# Mutating a minibinder against the thioesterase PaaI

The target is the bacterial hydroxyphenylacetyl-CoA thioesterase PaaI.

Target sequence: MSEKEALRIAEFMRQHDQVAVWLGVEILEVRPGYARLAMTVREDMLNAAGVCQGGVTFSLADFAFAVAANSHGRVALAVSAQIYYPSAARLGDRLVAEAREINLTEKAGIYEVEVRREEGPLVAFFTGQVVRRPDSFPLP

Starting binder sequence: SESERAAEAQERLFAADVSFLAANKGNPEANAAYDELLDRFIGLTEPEIIARFGSLSGYLRAFLRAVRRLQRRFR

Co-folded model of the target and the binder:
Amino acid sequence: MSEKEALRIAEFMRQHDQVAVWLGVEILEVRPGYARLAMTVREDMLNAAGVCQGGVTFSLADFAFAVAANSHGRVALAVSAQIYYPSAARLGDRLVAEAREINLTEKAGIYEVEVRREEGPLVAFFTGQVVRRPDSFPLP
Amino acid sequence: SESERAAEAQERLFAADVSFLAANKGNPEANAAYDELLDRFIGLTEPEIIARFGSLSGYLRAFLRAVRRLQRRFR
């Protein structure tokens, strides 16, 4: 029930979030409060120094966070986030974002996201908080 | 400066929120208290923030103080 519903929400978000579509996000695993997603760094994602732009990495982490936060079936909206970039990602790197729920209350949720190069180091560490609305996530 | 005070409050509030919520995973009393605190601070317009707290910086500091009170209560 909850894993199937969480995956339905994640797939809907992946298909309809224009940033996620642009990133080329692949869903690896989704459960209530958890998301593991991947993308591959493309040439149009590089900054002037030739490495993956920090905003692209942030967008991947933020989407994983959103998937994990909305996976309970209620609309969850970000109110704060912080990211650290321990190492850079480069053209052709496959990045895996793993979002984990740290706590969930009636009105709030807190999540950590680790972004790693597949078989490599931590590229980013993201922490975010959502507020939860009473509304159900709008699925067709 | 006001910018420095606002930036410091913002950083400390983020850390306090994260710390409180992480430390109190699985504590329904603490979670409920945090939810009640949110009613005071989340969803306000800028005019409401100014009216209640005097400034955006004042808002951030008041929010931080409220979270710190919860941290002490549920230590």
């Amino acid at each position: 029930m909850s894993e199937k519903e969480a995956l339905r929400i994640a797939e809907f978000m992946r298909q309809h979030d224009q940033v996620a579509v642009w990133l080329g996000v692949e869903i690896l695993e989704v459960r209530p409060g958890y998301a593991r997603l991947a993308m591959t760094v493309r040439e149009d994602m590089l900054n002037a120094a030739g490495v993956c732009q920090g905003g692209v990495t942030f967008s991947l982490a933020d989407f994983a966070f959103a998937v994990a936060a909305n996976s309970h079936g209620r609309v969850a909206l970000a109110v704060s986030a912080q990211i650290y970039y321990p190492s850079a990602a480069r053209l052709g790197d496959r990045l895996v974002a793993e979002a984990r729920e740290i706590n969930l209350t009636e009105k709030a949720g807190i999540y950590e996201v680790e972004v790693r190069r597949e078989e490599g180091p931590l590229v980013a560490f993201f922490t975010g908080q959502v507020v939860r609305r009473p509304d159900s996530f709008p699925l067709p | 400066s006001e910018s420095e005070r606002a930036a410091e409050a913002q950083e400390r509030l983020f850390a306090a929120d994260v710390s409180f919520l992480a430390a109190n995973k699985g504590n329904p009393e603490a979670n409920a208290a945090y939810d009640e605190l949110l009613d005071r601070f989340i969803g306000l317009t800028e005019p409401e923030i100014i009216a209640r707290f005097g400034s955006l910086s004042g808002y951030l500091r008041a929010f931080l103080r409220a979270v710190r009170r919860l941290q002490r209560r549920f230590r």

All structures and binding outcomes here are computed predictions, with no measurements behind them.

Mutant 1. With L21K and N31M applied to the starting binder, predicted binding is greatly reduced. In the starting design, binder L21 on helix 1 rests against target I110 and hydrogen-bonds through its backbone to target N103. Binder N31 on helix 2 also bonds to N103 and touches target T105. The mutant cannot be placed reliably on the target. A charge beside a hydrophobic residue could be responsible, as could the loss of the asparagine amide. The starting design remains the parent sequence, meaning the best design so far, from which the next mutant is made.

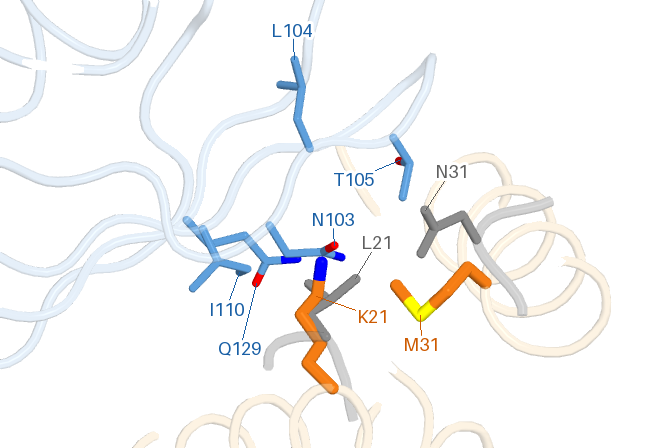
L21K and N31M near target N103, T105 and I110, with old side chains in gray, new ones in orange and target residues in blue. These views use one predicted model apiece and draw its polar contacts as dashes; a bond that most other predictions lack is treated as absent in the text.

Mutant 2. For the L21Y and I42V mutant, binding is expected to fall sharply relative to the parent sequence. No dependable complex emerges, so only the old contacts can guide us. Tyrosine may be too large for the space binder L21 occupies beside target I110, while valine shortens the binder loop side chain that leans on target V131. Neither mutation is kept.

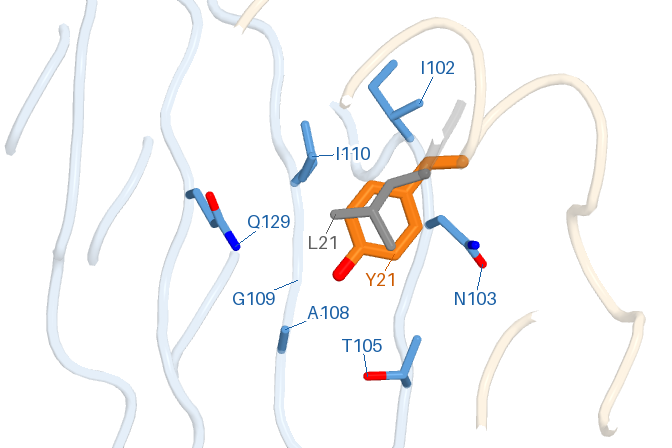
L21Y with target N103, A108, I110 and their neighbors.

Mutant 3. F14Q and K25R together produce weaker predicted binding. Binder F14 on helix 1 lies across the target strand residues S80, A81, Q82 and T127, whereas glutamine reaches only S80. Binder V18 also loses touch with target I110. In the binder loop, R25 keeps the contact with target N103 and adds packing and a hydrogen bond to the backbone of target I102. That gain plausibly fails to repay the loss of a broad, flat ring, and the parent sequence stands.

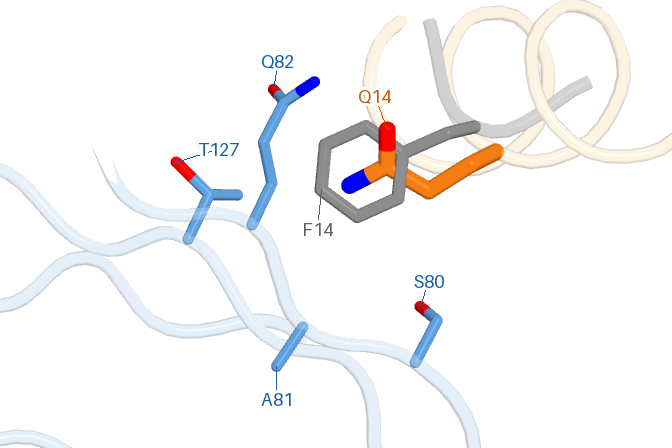
F14Q beside target S80, A81, Q82 and T127.

Mutant 4. Following F14H and D17T, the binder is predicted to bind more strongly. Histidine covers the same target residues as phenylalanine and adds hydrogen bonds to target S80 and T127. A ring containing nitrogen seems well suited to a surface bearing hydroxyl groups. Binder position 17, also on helix 1, only grazes target Q129 before and after, and binder V18 loses its contacts with target I110 and T127. The contacts point toward H14, but this pair cannot settle the credit. Both mutations enter the parent sequence.

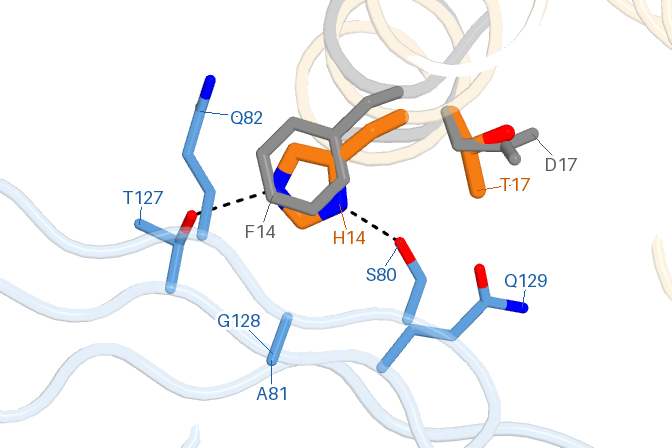
F14H and D17T facing target S80, Q82, T127 and Q129.

Mutant 5. D35N with L38W appears to compromise predicted binding severely. In the parent sequence, D35 on helix 2 hydrogen-bonds to T105 and to the backbone of E106 and K107 in a target loop, while binder L38 sits against target K107 and V131. The mutant has no trustworthy bound arrangement. Asparagine removes a negative charge well suited to backbone NH groups, and tryptophan may crowd its neighbors. Both are discarded.

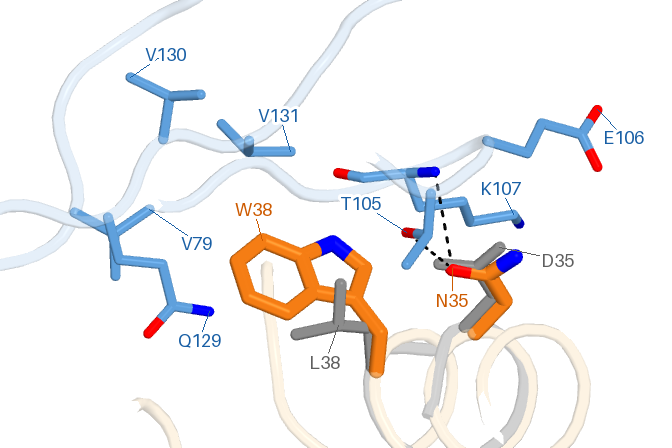
D35N and L38W near target T105, E106, K107 and V131.

Mutant 6. Compared with the parent sequence, the H14S and K25H mutant is predicted to be the weaker binder. Its position on the target is uncertain, so the new contacts are unknown. Serine can form hydrogen bonds but is probably too short to span target S80 and T127 as the ring does. Histidine at binder position 25 might also disturb the contact that lysine makes with target N103. The parent sequence is unchanged.

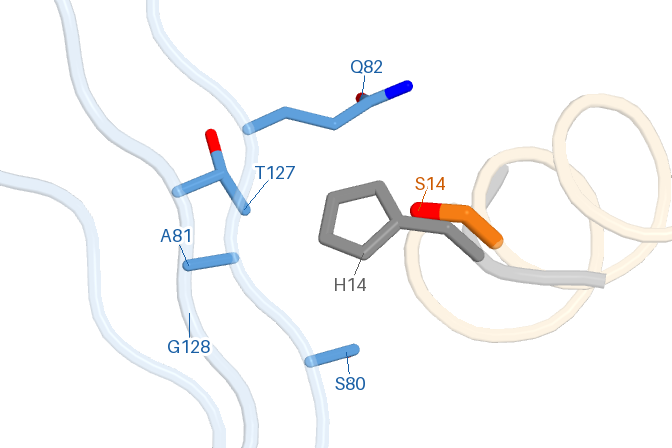
H14S opposite target S80, A81, Q82 and T127.

Mutant 7. With E11A and L21H applied, modelled binding is enhanced. Binder H21 retains leucine's packing against target I110, and now both packs against target N103 and bonds to it through the side chain. The backbone of binder G26 gains a bond to N103 too, although binder K25 leaves that residue and binder H14 lets go of target S80. Earlier on helix 1, E11A removes only a glancing contact with target Q82. A compact polar ring plausibly suits the mixed surface of N103 and I110, though alanine may contribute. Both mutations are carried forward.

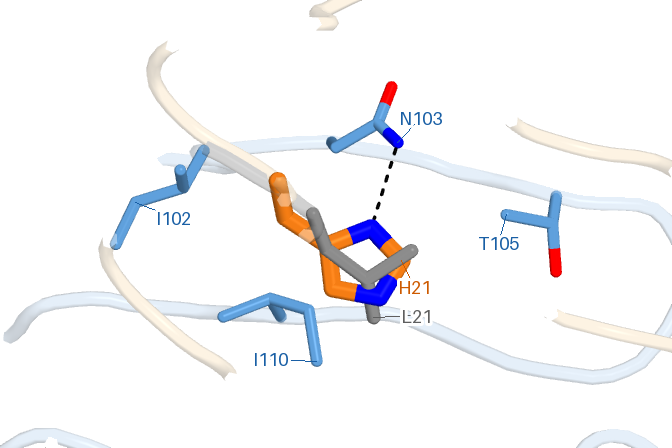
L21H among target I102, N103, T105 and I110.

Mutant 8. Once A22L and N31M are introduced, binding is expected to decrease. Leucine on helix 1 makes fuller contact with target I102 than alanine does. Methionine still touches target T105 but gives up the asparagine's hydrogen bonds to target N103 and the L104 backbone. Binder G26 and Y34 lose their bonds as well, and binder H14 trades its bond to target T127 for bonds to S80 and Q129. The added hydrophobic contact seems not to offset a disrupted polar network, and the pair is dropped.

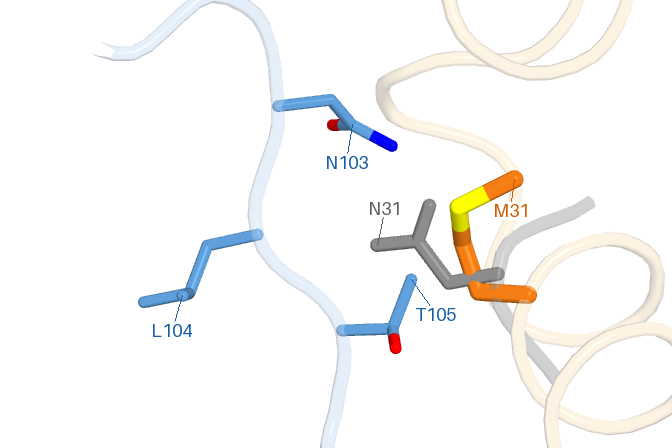
N31M next to target N103, L104 and T105.

Mutant 9. Y34F and L56R produce tighter predicted binding. On helix 2, F34 stays against target A108 but lacks the hydroxyl that bonds to target Q129. Meanwhile, binder H14 gains a backbone hydrogen bond with Q129 and recovers its bond and packing with target S80. Removing the hydroxyl may let helix 1 settle more favorably. Binder position 56 on helix 4 has no persistent target contact in either form, although an indirect effect is possible. Both mutations join the parent sequence.

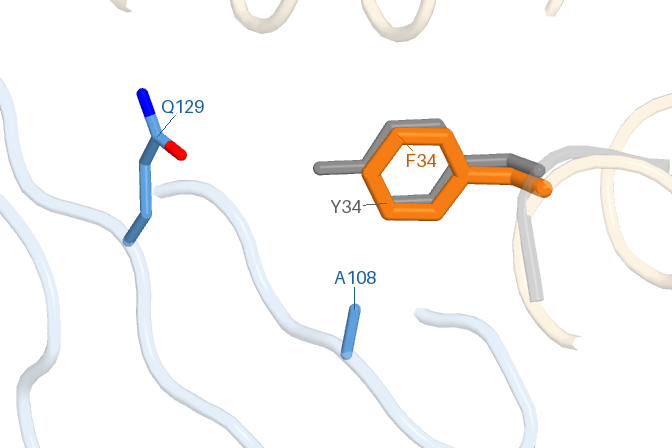
Y34F with target A108 and Q129.

Mutant 10. Following D35N and D39L, the binder is predicted to bind far more weakly. In the parent sequence, D35 holds the target loop from T105 to K107, and D39, one helical turn along, forms a salt bridge with target K107. The mutant finds no convincing placement. Removing both negative charges probably leaves this loop and its lysine without suitable partners, so the aspartates stay.

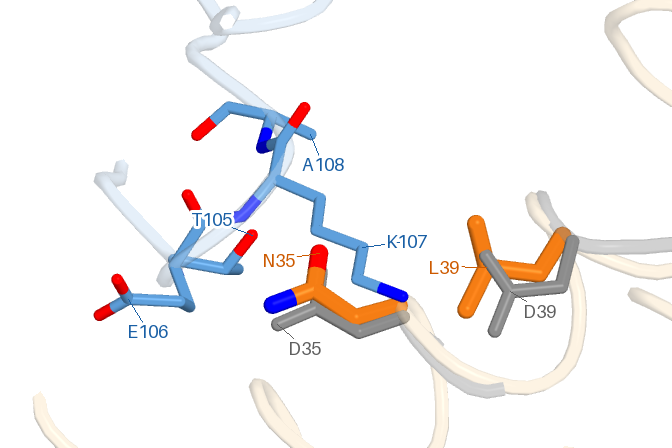
D35N and D39L overlaid on the parent sequence's pose, beside target T105, E106, K107 and A108.

Mutant 11. In the predictions, K25R with D35W appears to damage binding badly. Binder K25 only brushes target E101, I102 and N103 at this stage, so it has little contact to lose. Tryptophan is the likelier cause, since it puts a bulky ring where a small carboxylate bonds to the target loop. Without a reliable mutant complex, that remains an inference. Neither mutation is retained.

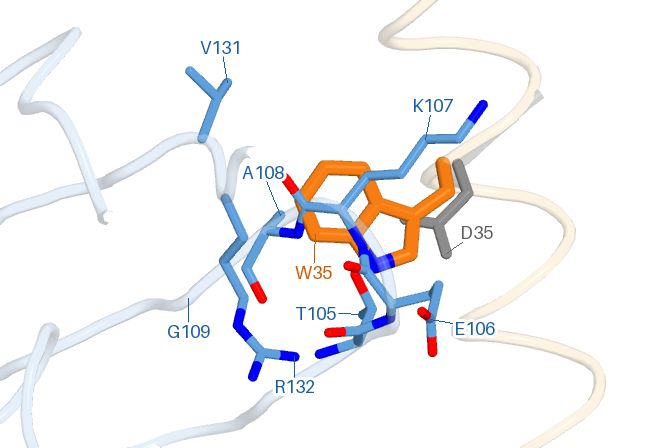
D35W superimposed on the parent sequence's pose, near target T105, E106, K107 and V131.

Mutant 12. Against the parent sequence, the A22E and D35E mutant is expected to be much the weaker binder. Its bound geometry is unresolved. Glutamate preserves the charge at binder position 35, but its extra methylene may carry the carboxylate past the target backbone groups. A22E also brings a charge close to the hydrophobic target I102, so side-chain length is only one possible explanation. Both mutations are set aside.

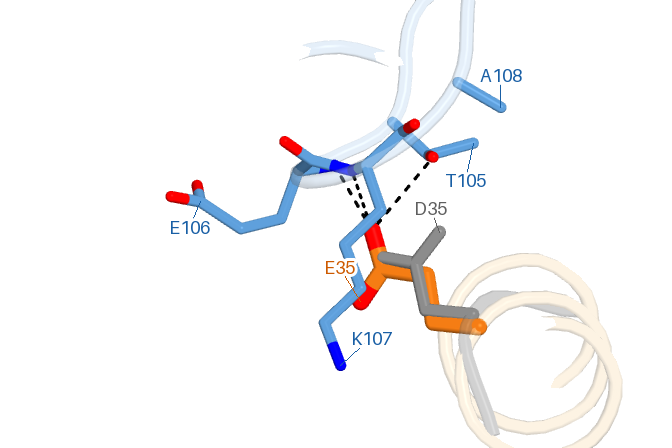
D35E alongside target T105, E106, K107 and A108.

Mutant 13. With I42E applied alone, predicted binding improves. Glutamate in this binder loop rests against target V131 just as isoleucine does. Elsewhere, binder K25 comes to lie against target I102, and binder N31 picks up a hydrogen bond to the target L104 backbone. The gain belongs to this mutation, but its own contacts do not explain it, since no new salt bridge or hydrogen bond appears at E42. It becomes part of the parent sequence.

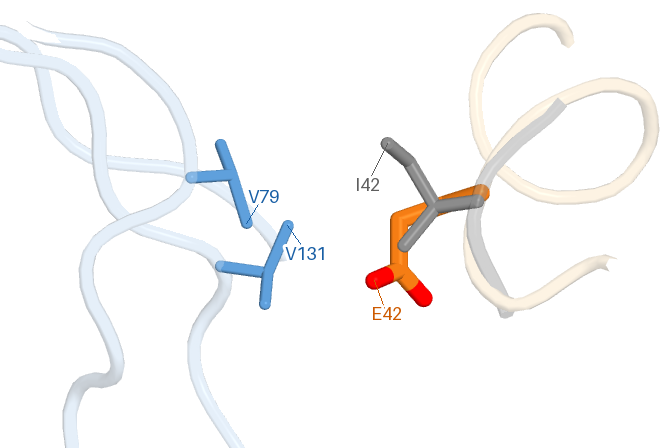
I42E near target V79 and V131.

Mutant 14. For the single reversion H14F, binding is expected to decrease relative to the parent sequence. Phenylalanine still covers target S80, A81, Q82 and T127, and binder V18 gains contact with T127. However, the hydrogen bonds to target S80, T127 and Q129 disappear, along with packing against Q129. This comparison isolates the advantage of histidine and suggests that the site rewards polar atoms within the ring. H14 stays.

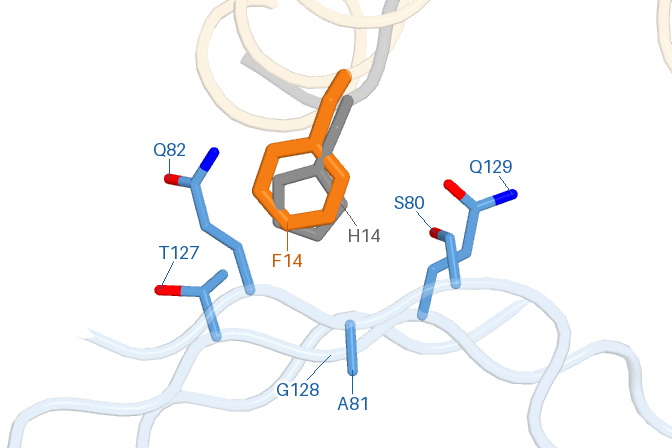
H14F facing target S80, Q82, T127 and Q129.

Mutant 15. H14Q and T17E produce much weaker computed binding. Binder Q14 retains a hydrogen bond to target T127 but loses the other bonds and all the packing that histidine supplies. Binder E17 forms a hydrogen bond to target Q129, where threonine simply packs. As in mutant 3, a flexible amide seems a poor substitute for a ring, although the new charge may add to the cost. The pair is not kept.

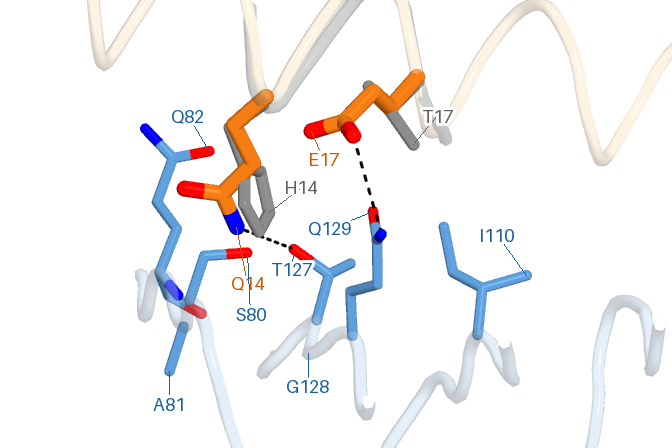
H14Q and T17E with target S80, Q82, I110, T127 and Q129.

Mutant 16. Following D35R and E42Q, the binder is modelled as binding far more weakly, and no credible complex is obtained. Arginine replaces the hydrogen-bond acceptor at binder position 35 with a long, positive donor, which probably suits neither the target loop's backbone nor target K107. The effect of neutralizing binder E42 beside target V131 cannot be separated from this. The parent sequence holds.

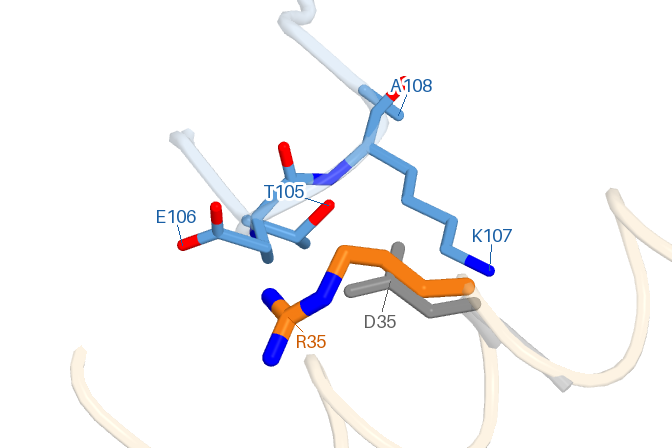
D35R placed on the parent sequence's pose, with target T105, E106, K107 and A108.

Mutant 17. H21L with P47E appears to weaken predicted binding. Binder L21 still touches target I110 but engages target N103 only through a backbone hydrogen bond. Nearby, binder K25, G26 and N31 lose their links to target I102, N103 and L104, respectively. Binder position 47 on helix 3 makes no lasting target contact either way. Losing histidine is therefore the likelier cause, though replacing a proline could affect the fold. Neither mutation is adopted.

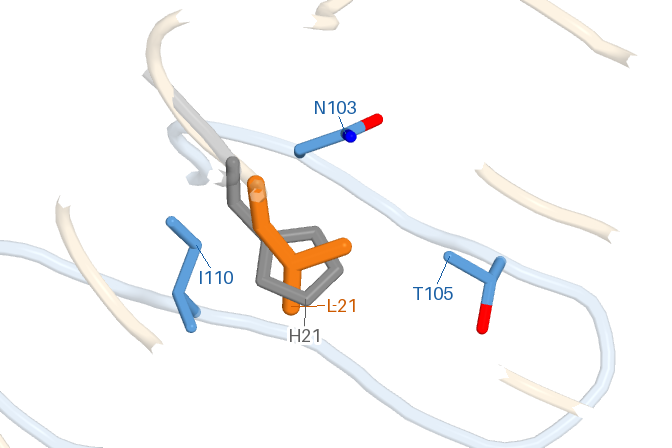
H21L beside target N103, T105 and I110.

The best design overall is mutant 13, which carries E11A, F14H, D17T, L21H, Y34F, I42E and L56R. It is predicted to bind far better than the starting design, and its interface is modelled with confidence.

Final binder sequence: SESERAAEAQARLHAATVSFHAANKGNPEANAAFDELLDRFEGLTEPEIIARFGSRSGYLRAFLRAVRRLQRRFR

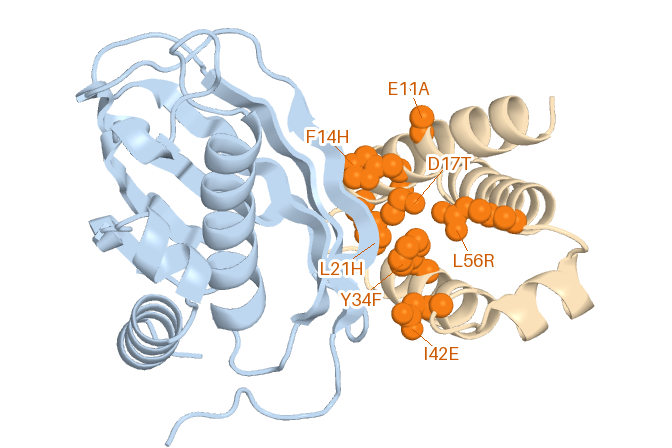
The final complex, with the target in pale blue, the binder in pale orange and side chains that differ from the start as orange spheres.

Against the strands of PaaI, the predictions favor compact rings that can both pack and form hydrogen bonds. The clearest case is histidine at binder position 14, facing target S80, T127 and Q129. Histidine is also favored at binder position 21, between target N103 and I110, though that evidence comes from paired mutations. Binder N31 and the G26 backbone complete the polar network around N103.

At the target loop from T105 to K107, the predictions favor short acidic side chains: binder D35 for hydrogen bonds and binder D39 for the salt bridge. Every mutant that replaces D35 fares far worse, even with asparagine or glutamate, although each carries a second mutation. Supporting contacts come from binder T17, V18, F34 and L38, against target Q129, I110, A108 and K107, respectively. Binder position 34 does not seem to need a hydroxyl, and position 42 does better with glutamate than isoleucine beside target V131.

The predictions argue against removing the ring at binder position 14 or changing the length or charge of D35. More tentatively, they also disfavor lysine or tyrosine at binder position 21, methionine at 31 and tryptophan at 38.